Researcher: A lysine juts from the middle of a helical face rich in basic residues. That is our site on a focal adhesion kinase targeting (FAT) domain-containing protein, and the binder is an antibody Fv.

Target: MLWDDIPEPEFPKKPQNPSQIEGTQKLLNKDLANLISKMRLAQQNSGTSLSSEFQRQMLTASHALAVDAKNLLDAVDQAKLQANLAKPCSE

Starting design: VH: QVQLVQSGAELKKPGASVKLSCKASGYTSDDSIISWVKQATGQGLEWIGEIILLLDETYYNEKFKGRATLTADKSTSTAYMELRSLRSEDSAVYFCARYDLITDSLIWGTGTTVTVSS VL: DIQMTQSPSSLSASVGDRVTITCKASDHIRNKLAWYQQKPGQAPRLLISGGSTLQTGVPSRFSGSGTGKDYTLTISSLQPEDFATYYCQQNLYVPHTFGGGTKVEIK

Predicted complex (target, then binder):
């Protein structure tokens, strides 16, 4: 079927279960470490010919963190909604 | 350029523990991430875990959780991996590697051979 | 965990041949894919980062391509020194899993 041949989107899916949510939290910690590293490089190079490249890398790192944080928050909100819908009917 | 020098070969009996060292020579930084990888003879590469010094966090492959412990001593720029309750299938070369946050890839240490035999 | 399926597990080729090696991830890895070369008795060496970025000192006959789940390492004209085992690794999700490896043998 031609549908099955369509490439998957490049971006990672939002986490769907508690194990994937934990994996996304670890990804956020790596994103944070990455951002801090790029901020240090940008500060160290603010007066050099590499300044705009390290600023670009810092902005890229902050965007990755923001996207991953939003995906995690949306997944947590969705899990809360599913838990509420699964509650037993009132007695 | 940072080089990772690993401790010498280890010969152990089943049930023992081993603690491997991985020393960074040259530049050291508290934003280092050190990964550990296993390669049994004639086998592929298996990720064991990593220690993120900046965040004081360790992450493990579930296959090694409970037997492996990753630590670091920032004052000596040395990372350690302890593997407990050794079995014959733990015989392998163990690599440490620096995880490069710019490239999201590993820069590998020299490797330590561990042999577990009766 | 992200499974990395690497193909083929081994191949034989002649000097000058074009060689392709593929890695398929079980989920999207946002180009967080590295390719390594390992010769017997040595530590692995980084060839390609980010799916397609050639590392300094790596010959230009090596190239990486792909996106999402599907990634390819290409050697455009195989040389005798390219005898080695090649591994991919995804670095998006913990554990940072490796492909099973591809042993390249020179005829």
């Amino acid at each position: 079927m031609l549908w099955d041949d369509i490439p998957e989107p490049e971006f990672p899916k939002k986490p769907q279960n508690p194990s994937q949510i934990e994996g996304t939290q670890k990804l956020l910690n790596k994103d944070l470490a990455n951002l801090i590293s790029k901020m240090r490089l940008a500060q160290q190079n603010s007066g050099t010919s590499l300044s705009s490249e390290f600023q670009r890398q810092m902005l890229t790192a902050s965007h990755a963190l923001a996207v991953d944080a939003k995906n995690l928050l949306d997944a947590v909100d969705q899990a809360k909604l599913q838990a509420n819908l699964a509650k037993p009917c009132s007695e | 350029q940072v080089q990772l020098v690993q401790s010498g070969a280890e010969l152990k009996k089943p049930g023992a523990s081993v603690k491997l060292s991985c020393k960074a020579s040259g530049y050291t930084s508290d934003d280092s991430i050190i990964s550990w990888v296993k390669q049994a003879t004639g086998q592929g590469l298996e990720w064991i875990g990593e220690i993120i010094l900046l965040l004081d966090e360790t992450y493990y492959n579930e296959k090694f959780k409970g037997r492996a412990t990753l630590t670091a001593d920032k004052s000596t720029s040395t990372a350690y991996m302890e593997l407990r309750s050794l079995r014959s299938e733990d015989s392998a070369v163990y690599f440490c590697a620096r995880y490069d946050l710019i490239t999201d890839s590993l820069i590998w240490g020299t490797g330590t051979t561990v042999t577990v035999s009766s | 965990d992200i499974q990395m399926t690497q193909s083929p597990s081994s191949l034989s080729a002649s000097v000058g041949d074009r060689v392709t090696i593929t890695c398929k991830a079980s989920d999207h890895i946002r180009n967080k894919l590295a390719w390594y070369q390992q010769k017997p008795g040595q530590a692995p060496r980084l060839l390609i980062s980010g799916g397609s970025t050639l590392q300094t000192g790596v010959p230009s006959r090596f190239s990486g391509s792909g996106t999402g789940k599907d990634y390819t390492l290409t050697i455009s004209s195989l040389q005798p020194e390219d005898f080695a085992t090649y591994y991919c690794q995804q670095n998006l999700y913990v554990p940072h899993t490796f492909g099973g490896g591809t042993k390249v043998e020179i005829k």

How do they meet?

Modeller: Every structure and binding effect here is computed, not measured. Numbering is sequential along each chain; binder residues carry VH or VL, and the rest are the target's. That lysine, Lys30, lies against VH Ile33, VH Ile52 and VH Tyr99 and forms a salt bridge with VH Glu50. Each variant is compared with the template, the best design so far.

Researcher: What happens with VH Ile102 to Ala and VL Tyr93 to Phe?

Modeller: The variant scores below the template. VH Ile102 only grazes Lys38 and Leu41, and VL Tyr93 is similarly peripheral. No reliable placement emerges for the variant, so contacts don't explain the drop.

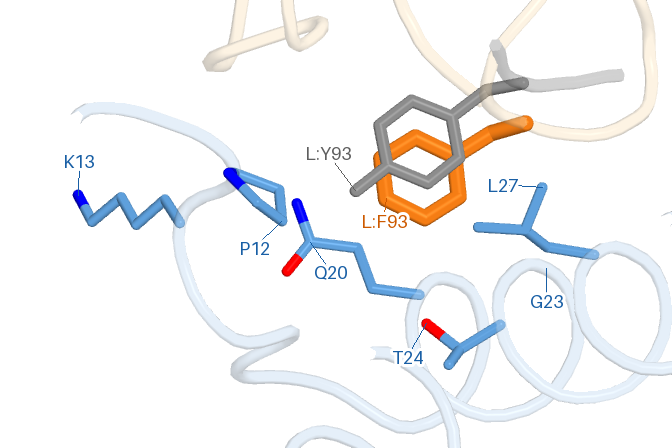
VL Tyr93 to Phe near Pro12, Gly23 and Leu27, with the old side chain gray, the new orange and target residues blue. Each close-up shows one of several predicted models, with close polar atoms joined by dashes; the description keeps to bonds found in a majority of the models.

Researcher: And VH Tyr59 to Asp with VL Arg30 to Glu?

Modeller: The calculation disfavors the pair. In the template, VH Tyr59 rests on Lys26 and hydrogen-bonds to Asn29, while VL Arg30 pairs with Asp68. Reversing that charge may cause repulsion, though the new geometry is uncertain.

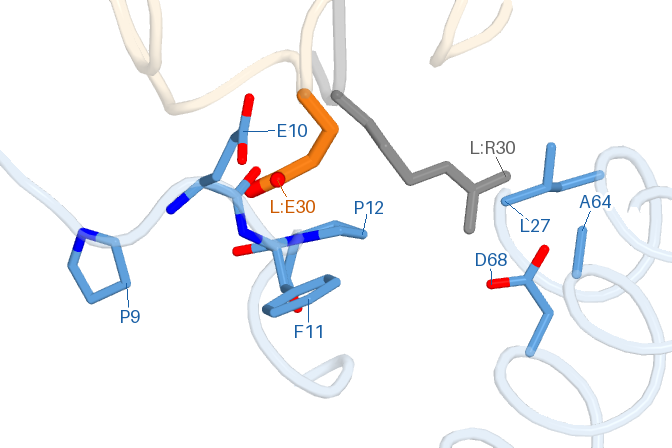
VL Arg30 to Glu, overlaid on the template's pose near Pro12 and Asp68.

Researcher: What about VH Tyr99 to Glu?

Modeller: It is a better predicted binder and becomes the template. Where the ring simply lies against Lys30, the carboxylate forms a salt bridge, probably compensating the lysine's charge within the interface.

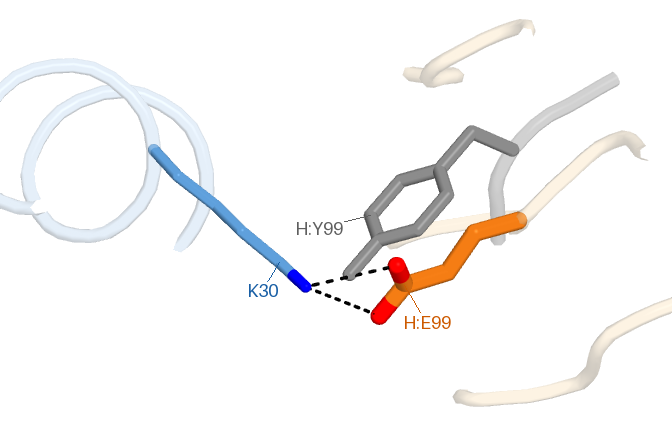
VH Tyr99 to Glu beside Lys30.

Researcher: VH Leu101 to Val with VH Asp104 to Thr, both in CDR-H3?

Modeller: This is expected to be a weaker binder. Valine keeps Ala33 but loses Asn34 and a backbone hydrogen bond to Lys38, and threonine gives up the salt bridge to Lys38. VL Lys32 also loses its bridge to Asp68. Either mutation could be responsible.

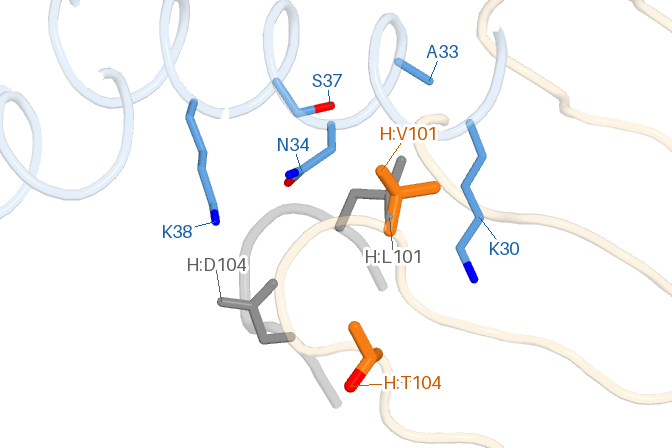
VH Leu101 to Val and VH Asp104 to Thr near Ala33, Asn34 and Lys38.

Researcher: In CDR-H2, VH Glu50 to Pro and VH Leu55 to Arg?

Modeller: They score far below the template, where VH Glu50 now pairs with Lys26 and VH Leu55 covers Asn29 and Ala33. The variant can't be placed with confidence, but removing an acid and adding a base plausibly suits this positive face badly.

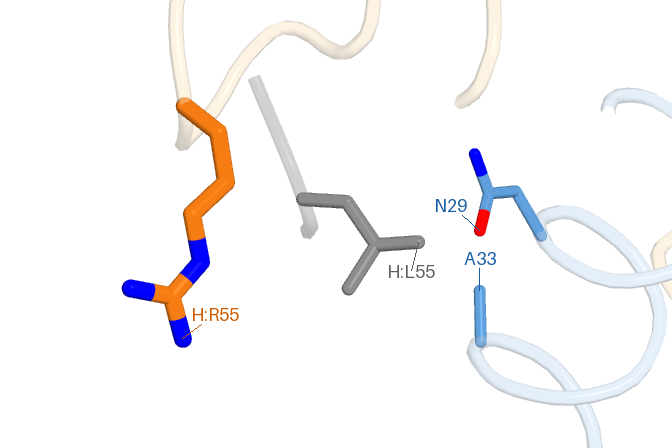
VH Leu55 to Arg, overlaid on the template's pose near Asn29 and Ala33.

Researcher: How about VH Ile102 to His and VL Leu92 to Asn?

Modeller: The calculation favors them, and both carry forward. Histidine keeps the contact with Leu41 and hydrogen-bonds to Ser37, though a backbone bond to Lys38 goes. VL position 92 only skims Gly23 and Leu27 either way. Neither mutation can be credited alone.

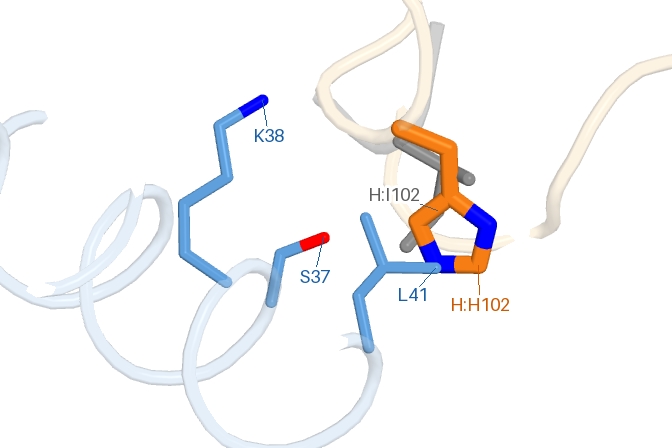
VH Ile102 to His beside Ser37, Lys38 and Leu41.

Researcher: What does VH Leu101 to Asn do?

Modeller: It gives a far poorer predicted binder. Asparagine still meets Asn34 and Ser37 but loses Ala33 and the backbone bond to Lys38. VH His102 also loses its bond to Ser37, suggesting that the loop sits less well in this template.

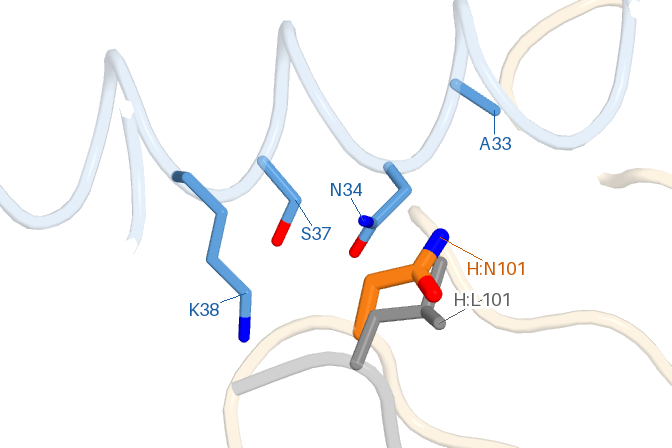
VH Leu101 to Asn near Ala33, Asn34 and Ser37.

Researcher: VH Tyr59 to Lys with VL Val94 to Thr?

Modeller: The pair is strongly disfavored by the calculation. Both positions still touch Lys26, but the tyrosine's hydrogen bond to Asn29 disappears, as does the bridge from VH Glu50 to Lys26. Extra positive charge beside that lysine may be costly.

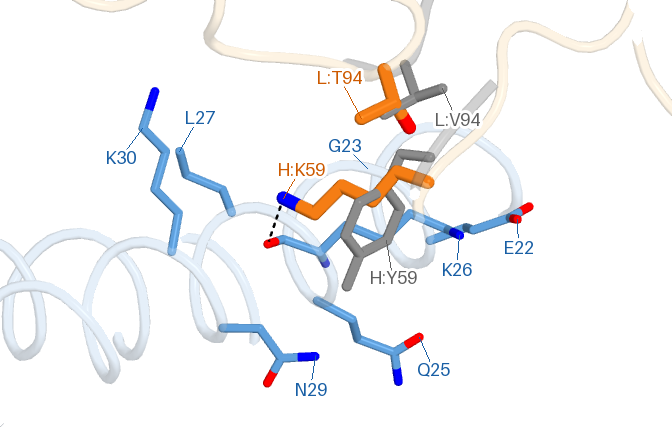
VH Tyr59 to Lys and VL Val94 to Thr around Lys26 and Asn29.

Researcher: And VH Glu50 to Ala with VH Glu57 to Ile?

Modeller: Much weaker binding is expected. Alanine hardly reaches Lys26 and cannot form the salt bridge, while VH position 57 only brushes Asn29 before and after. The lost bridge is the likelier cause.

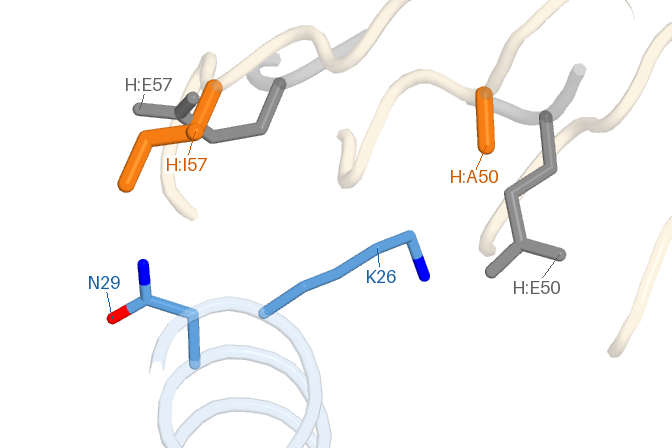
VH Glu50 to Ala and VH Glu57 to Ile near Lys26 and Asn29.

Researcher: Take VH Leu55 to Gly, VH Tyr59 to Arg, VL Arg30 to Leu and VL Tyr93 to Leu together.

Modeller: That variant scores far below the template and has no dependable pose. Glycine lacks a side chain to cover Asn29 and Ala33, and arginine would bring positive charge near Lys26, but the effects can't be separated.

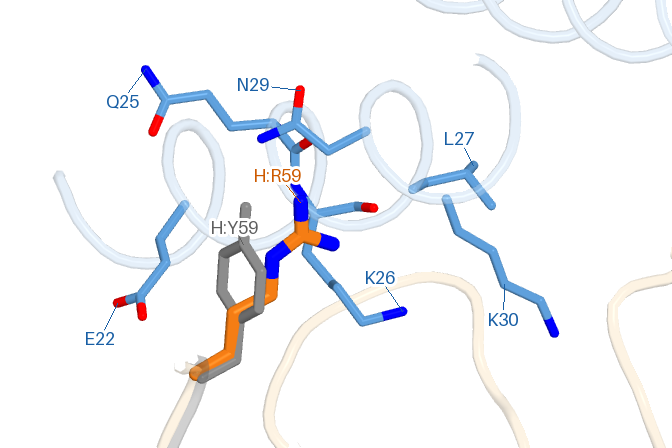
VH Tyr59 to Arg, overlaid on the template's pose near Lys26 and Asn29.

Researcher: What about VH Ile33 to Glu and VL Val94 to Glu?

Modeller: The result is a much poorer predicted binder, despite new salt bridges to Lys30 and Lys26, respectively. VH Glu50 switches from Lys26 to Lys30, and VH Ile52 leaves Asn29. Perhaps burying these acids costs more than their bridges return.

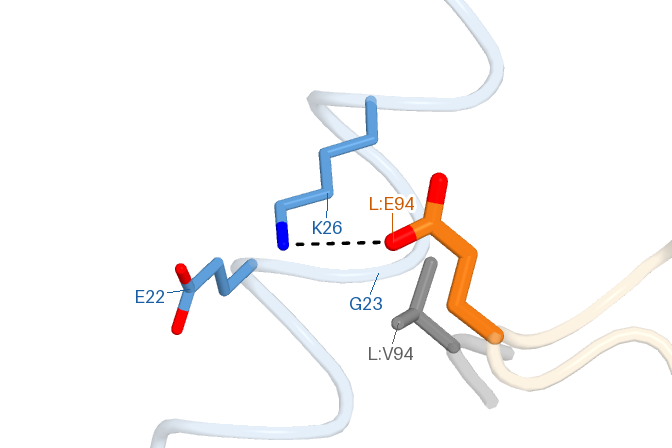
VL Val94 to Glu beside Glu22, Gly23 and Lys26.

Researcher: VH Ile52 to Thr?

Modeller: It scores below the template. Isoleucine lies across Asn29 and Lys30, whereas the smaller, more polar threonine merely grazes Ala33. Lost packing is the likely reason.

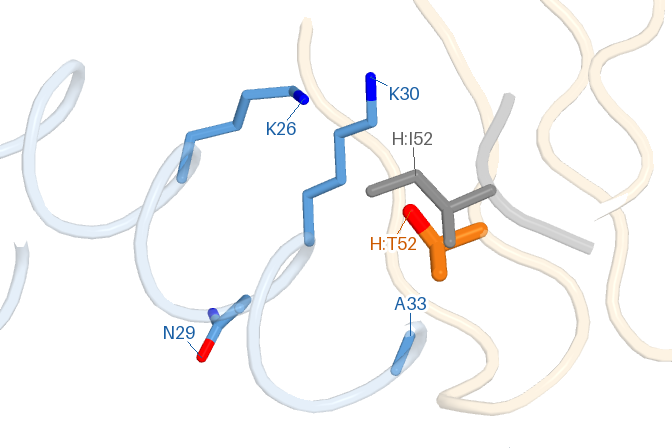
VH Ile52 to Thr near Asn29, Lys30 and Ala33.

Researcher: How do VH Asp31 to His, VH Leu54 to Phe, VH Tyr59 to Phe and VH Leu101 to Ser fare?

Modeller: The calculation heavily disfavors them and leaves the pose unresolved. They remove an acid paired with Arg40, the hydroxyl available to Asn29 and two leucines resting on Ala33. Any of these could matter.

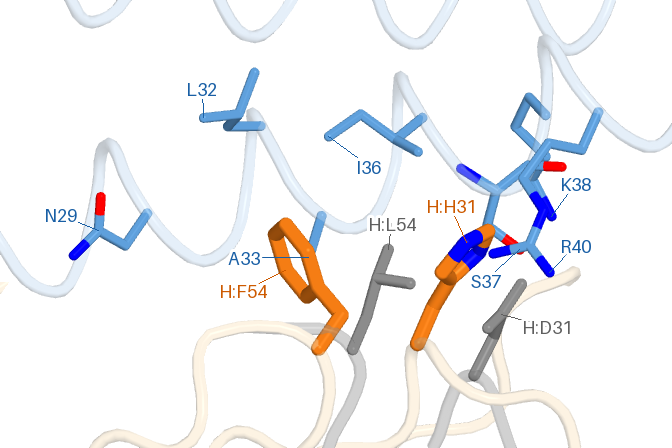
VH Leu54 to Phe and VH Asp31 to His, overlaid on the template's pose near Ile36 and Arg40.

Researcher: VH Leu101 to His with VH His102 to Leu?

Modeller: The swap is expected to bind far more weakly. Its geometry is uncertain, but leucine's side chain cannot replace histidine's hydrogen bond to Ser37, and histidine may fit poorly against Ala33.

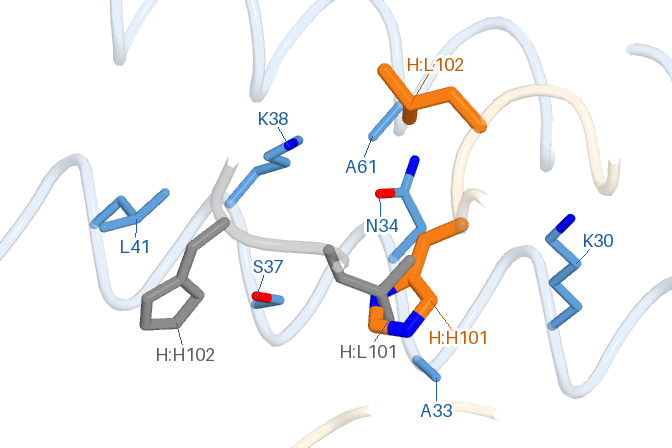
VH Leu101 to His and VH His102 to Leu, overlaid on the template's pose near Ala33, Ser37 and Leu41.

Researcher: And VH Tyr59 to Gln with VH Leu101 to Phe?

Modeller: They score far below the template. Phenylalanine keeps leucine's contacts, but glutamine loses the bond to Asn29. The binder shifts, breaking the bridges from VH Asp31 to Arg40 and VH Glu50 to Lys26, possibly to accommodate the larger ring.

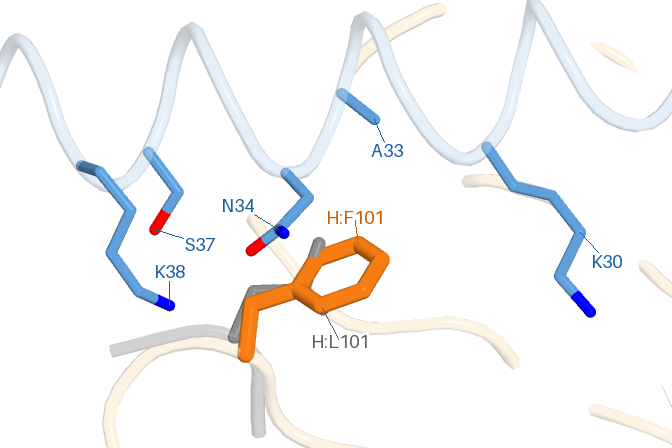
VH Leu101 to Phe against Ala33, Asn34 and Ser37.

Researcher: Consider VH Asp31 to Gln, VH Asp104 to Trp, VL Lys32 to Phe and VL Val94 to Arg.

Modeller: That is a far poorer predicted binder, with no trustworthy placement. Charged partners for Arg40, Lys38 and Asp68 are removed, and arginine replaces a valine beside Lys26, so charge matching probably suffers.

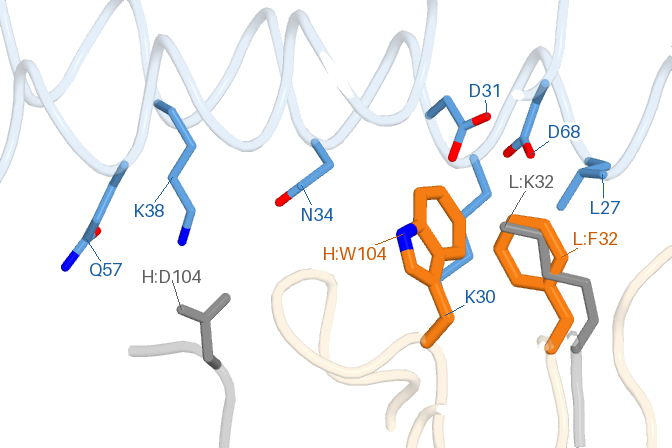
VH Asp104 to Trp and VL Lys32 to Phe, overlaid on the template's pose near Lys38 and Asp68.

Researcher: What about VH Glu57 to Leu, VH Leu101 to Asn, VL Tyr93 to Phe and VL His96 to Asp?

Modeller: This variant scores above the template and replaces it. VL Asp96 turns a simple contact with Lys26 into a salt bridge. Two formerly marginal positions engage, VH Leu57 with Asn29 and VL Phe93 with Ser19 and Gln20. VH Asn101, strongly disfavored alone, loses Ala33 and Ser37 but here keeps the backbone bond to Lys38. The other mutations may accommodate it or outweigh its cost.

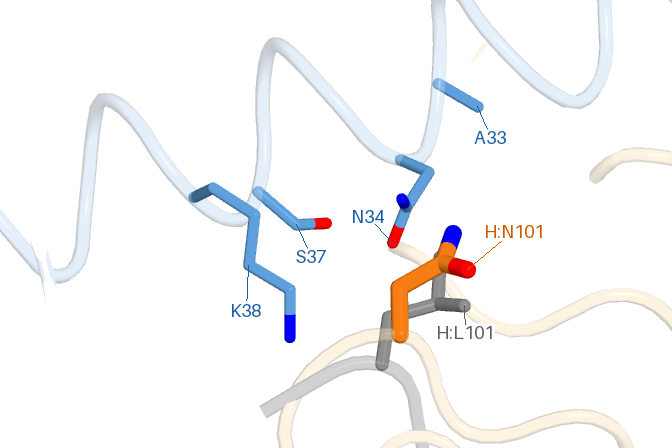
VH Leu101 to Asn near Asn34 and Lys38.

Researcher: Which design is best overall?

Modeller: That one, a far better predicted binder than the start, with a confidently modelled interface. It carries VH Leu57, VH Glu99, VH Asn101, VH His102, VL Asn92, VL Phe93 and VL Asp96.

Final design: VH: QVQLVQSGAELKKPGASVKLSCKASGYTSDDSIISWVKQATGQGLEWIGEIILLLDLTYYNEKFKGRATLTADKSTSTAYMELRSLRSEDSAVYFCAREDNHTDSLIWGTGTTVTVSS VL: DIQMTQSPSSLSASVGDRVTITCKASDHIRNKLAWYQQKPGQAPRLLISGGSTLQTGVPSRFSGSGTGKDYTLTISSLQPEDFATYYCQQNNFVPDTFGGGTKVEIK

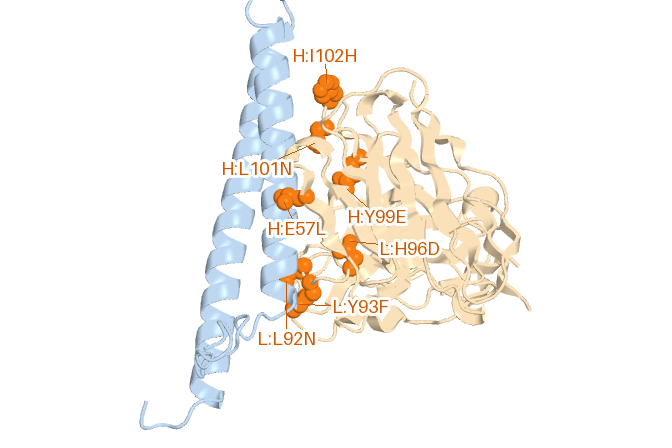
The final complex, with the target pale blue, the binder pale orange and side chains that differ from the start as orange spheres.

Researcher: So what does this target want from a binder?

Modeller: The predictions favor well-placed acids facing its basic residues: VH Glu99 at Lys30, VL Asp96 at Lys26, VH Glu50 between those two lysines, VH Asp104 at Lys38 and VH Asp30 at Arg40. Only the gain from VH Glu99 is isolated.

Around them, the predictions favor nonpolar packing by VH Ile33, VH Ile52, VH Leu54, VH Leu55 and VL Val94, with hydrogen bonds from VH Asp31, VH Tyr59 and the CDR-H3 backbone. Every variant replacing VH Tyr59 scores lower, though each has other mutations too. The calculation argues against adding bases near Lys26, removing paired acids, trading nonpolar contacts at VH Ile33 and VL Val94 for more acids, or changing VH position 101 without regard to its context.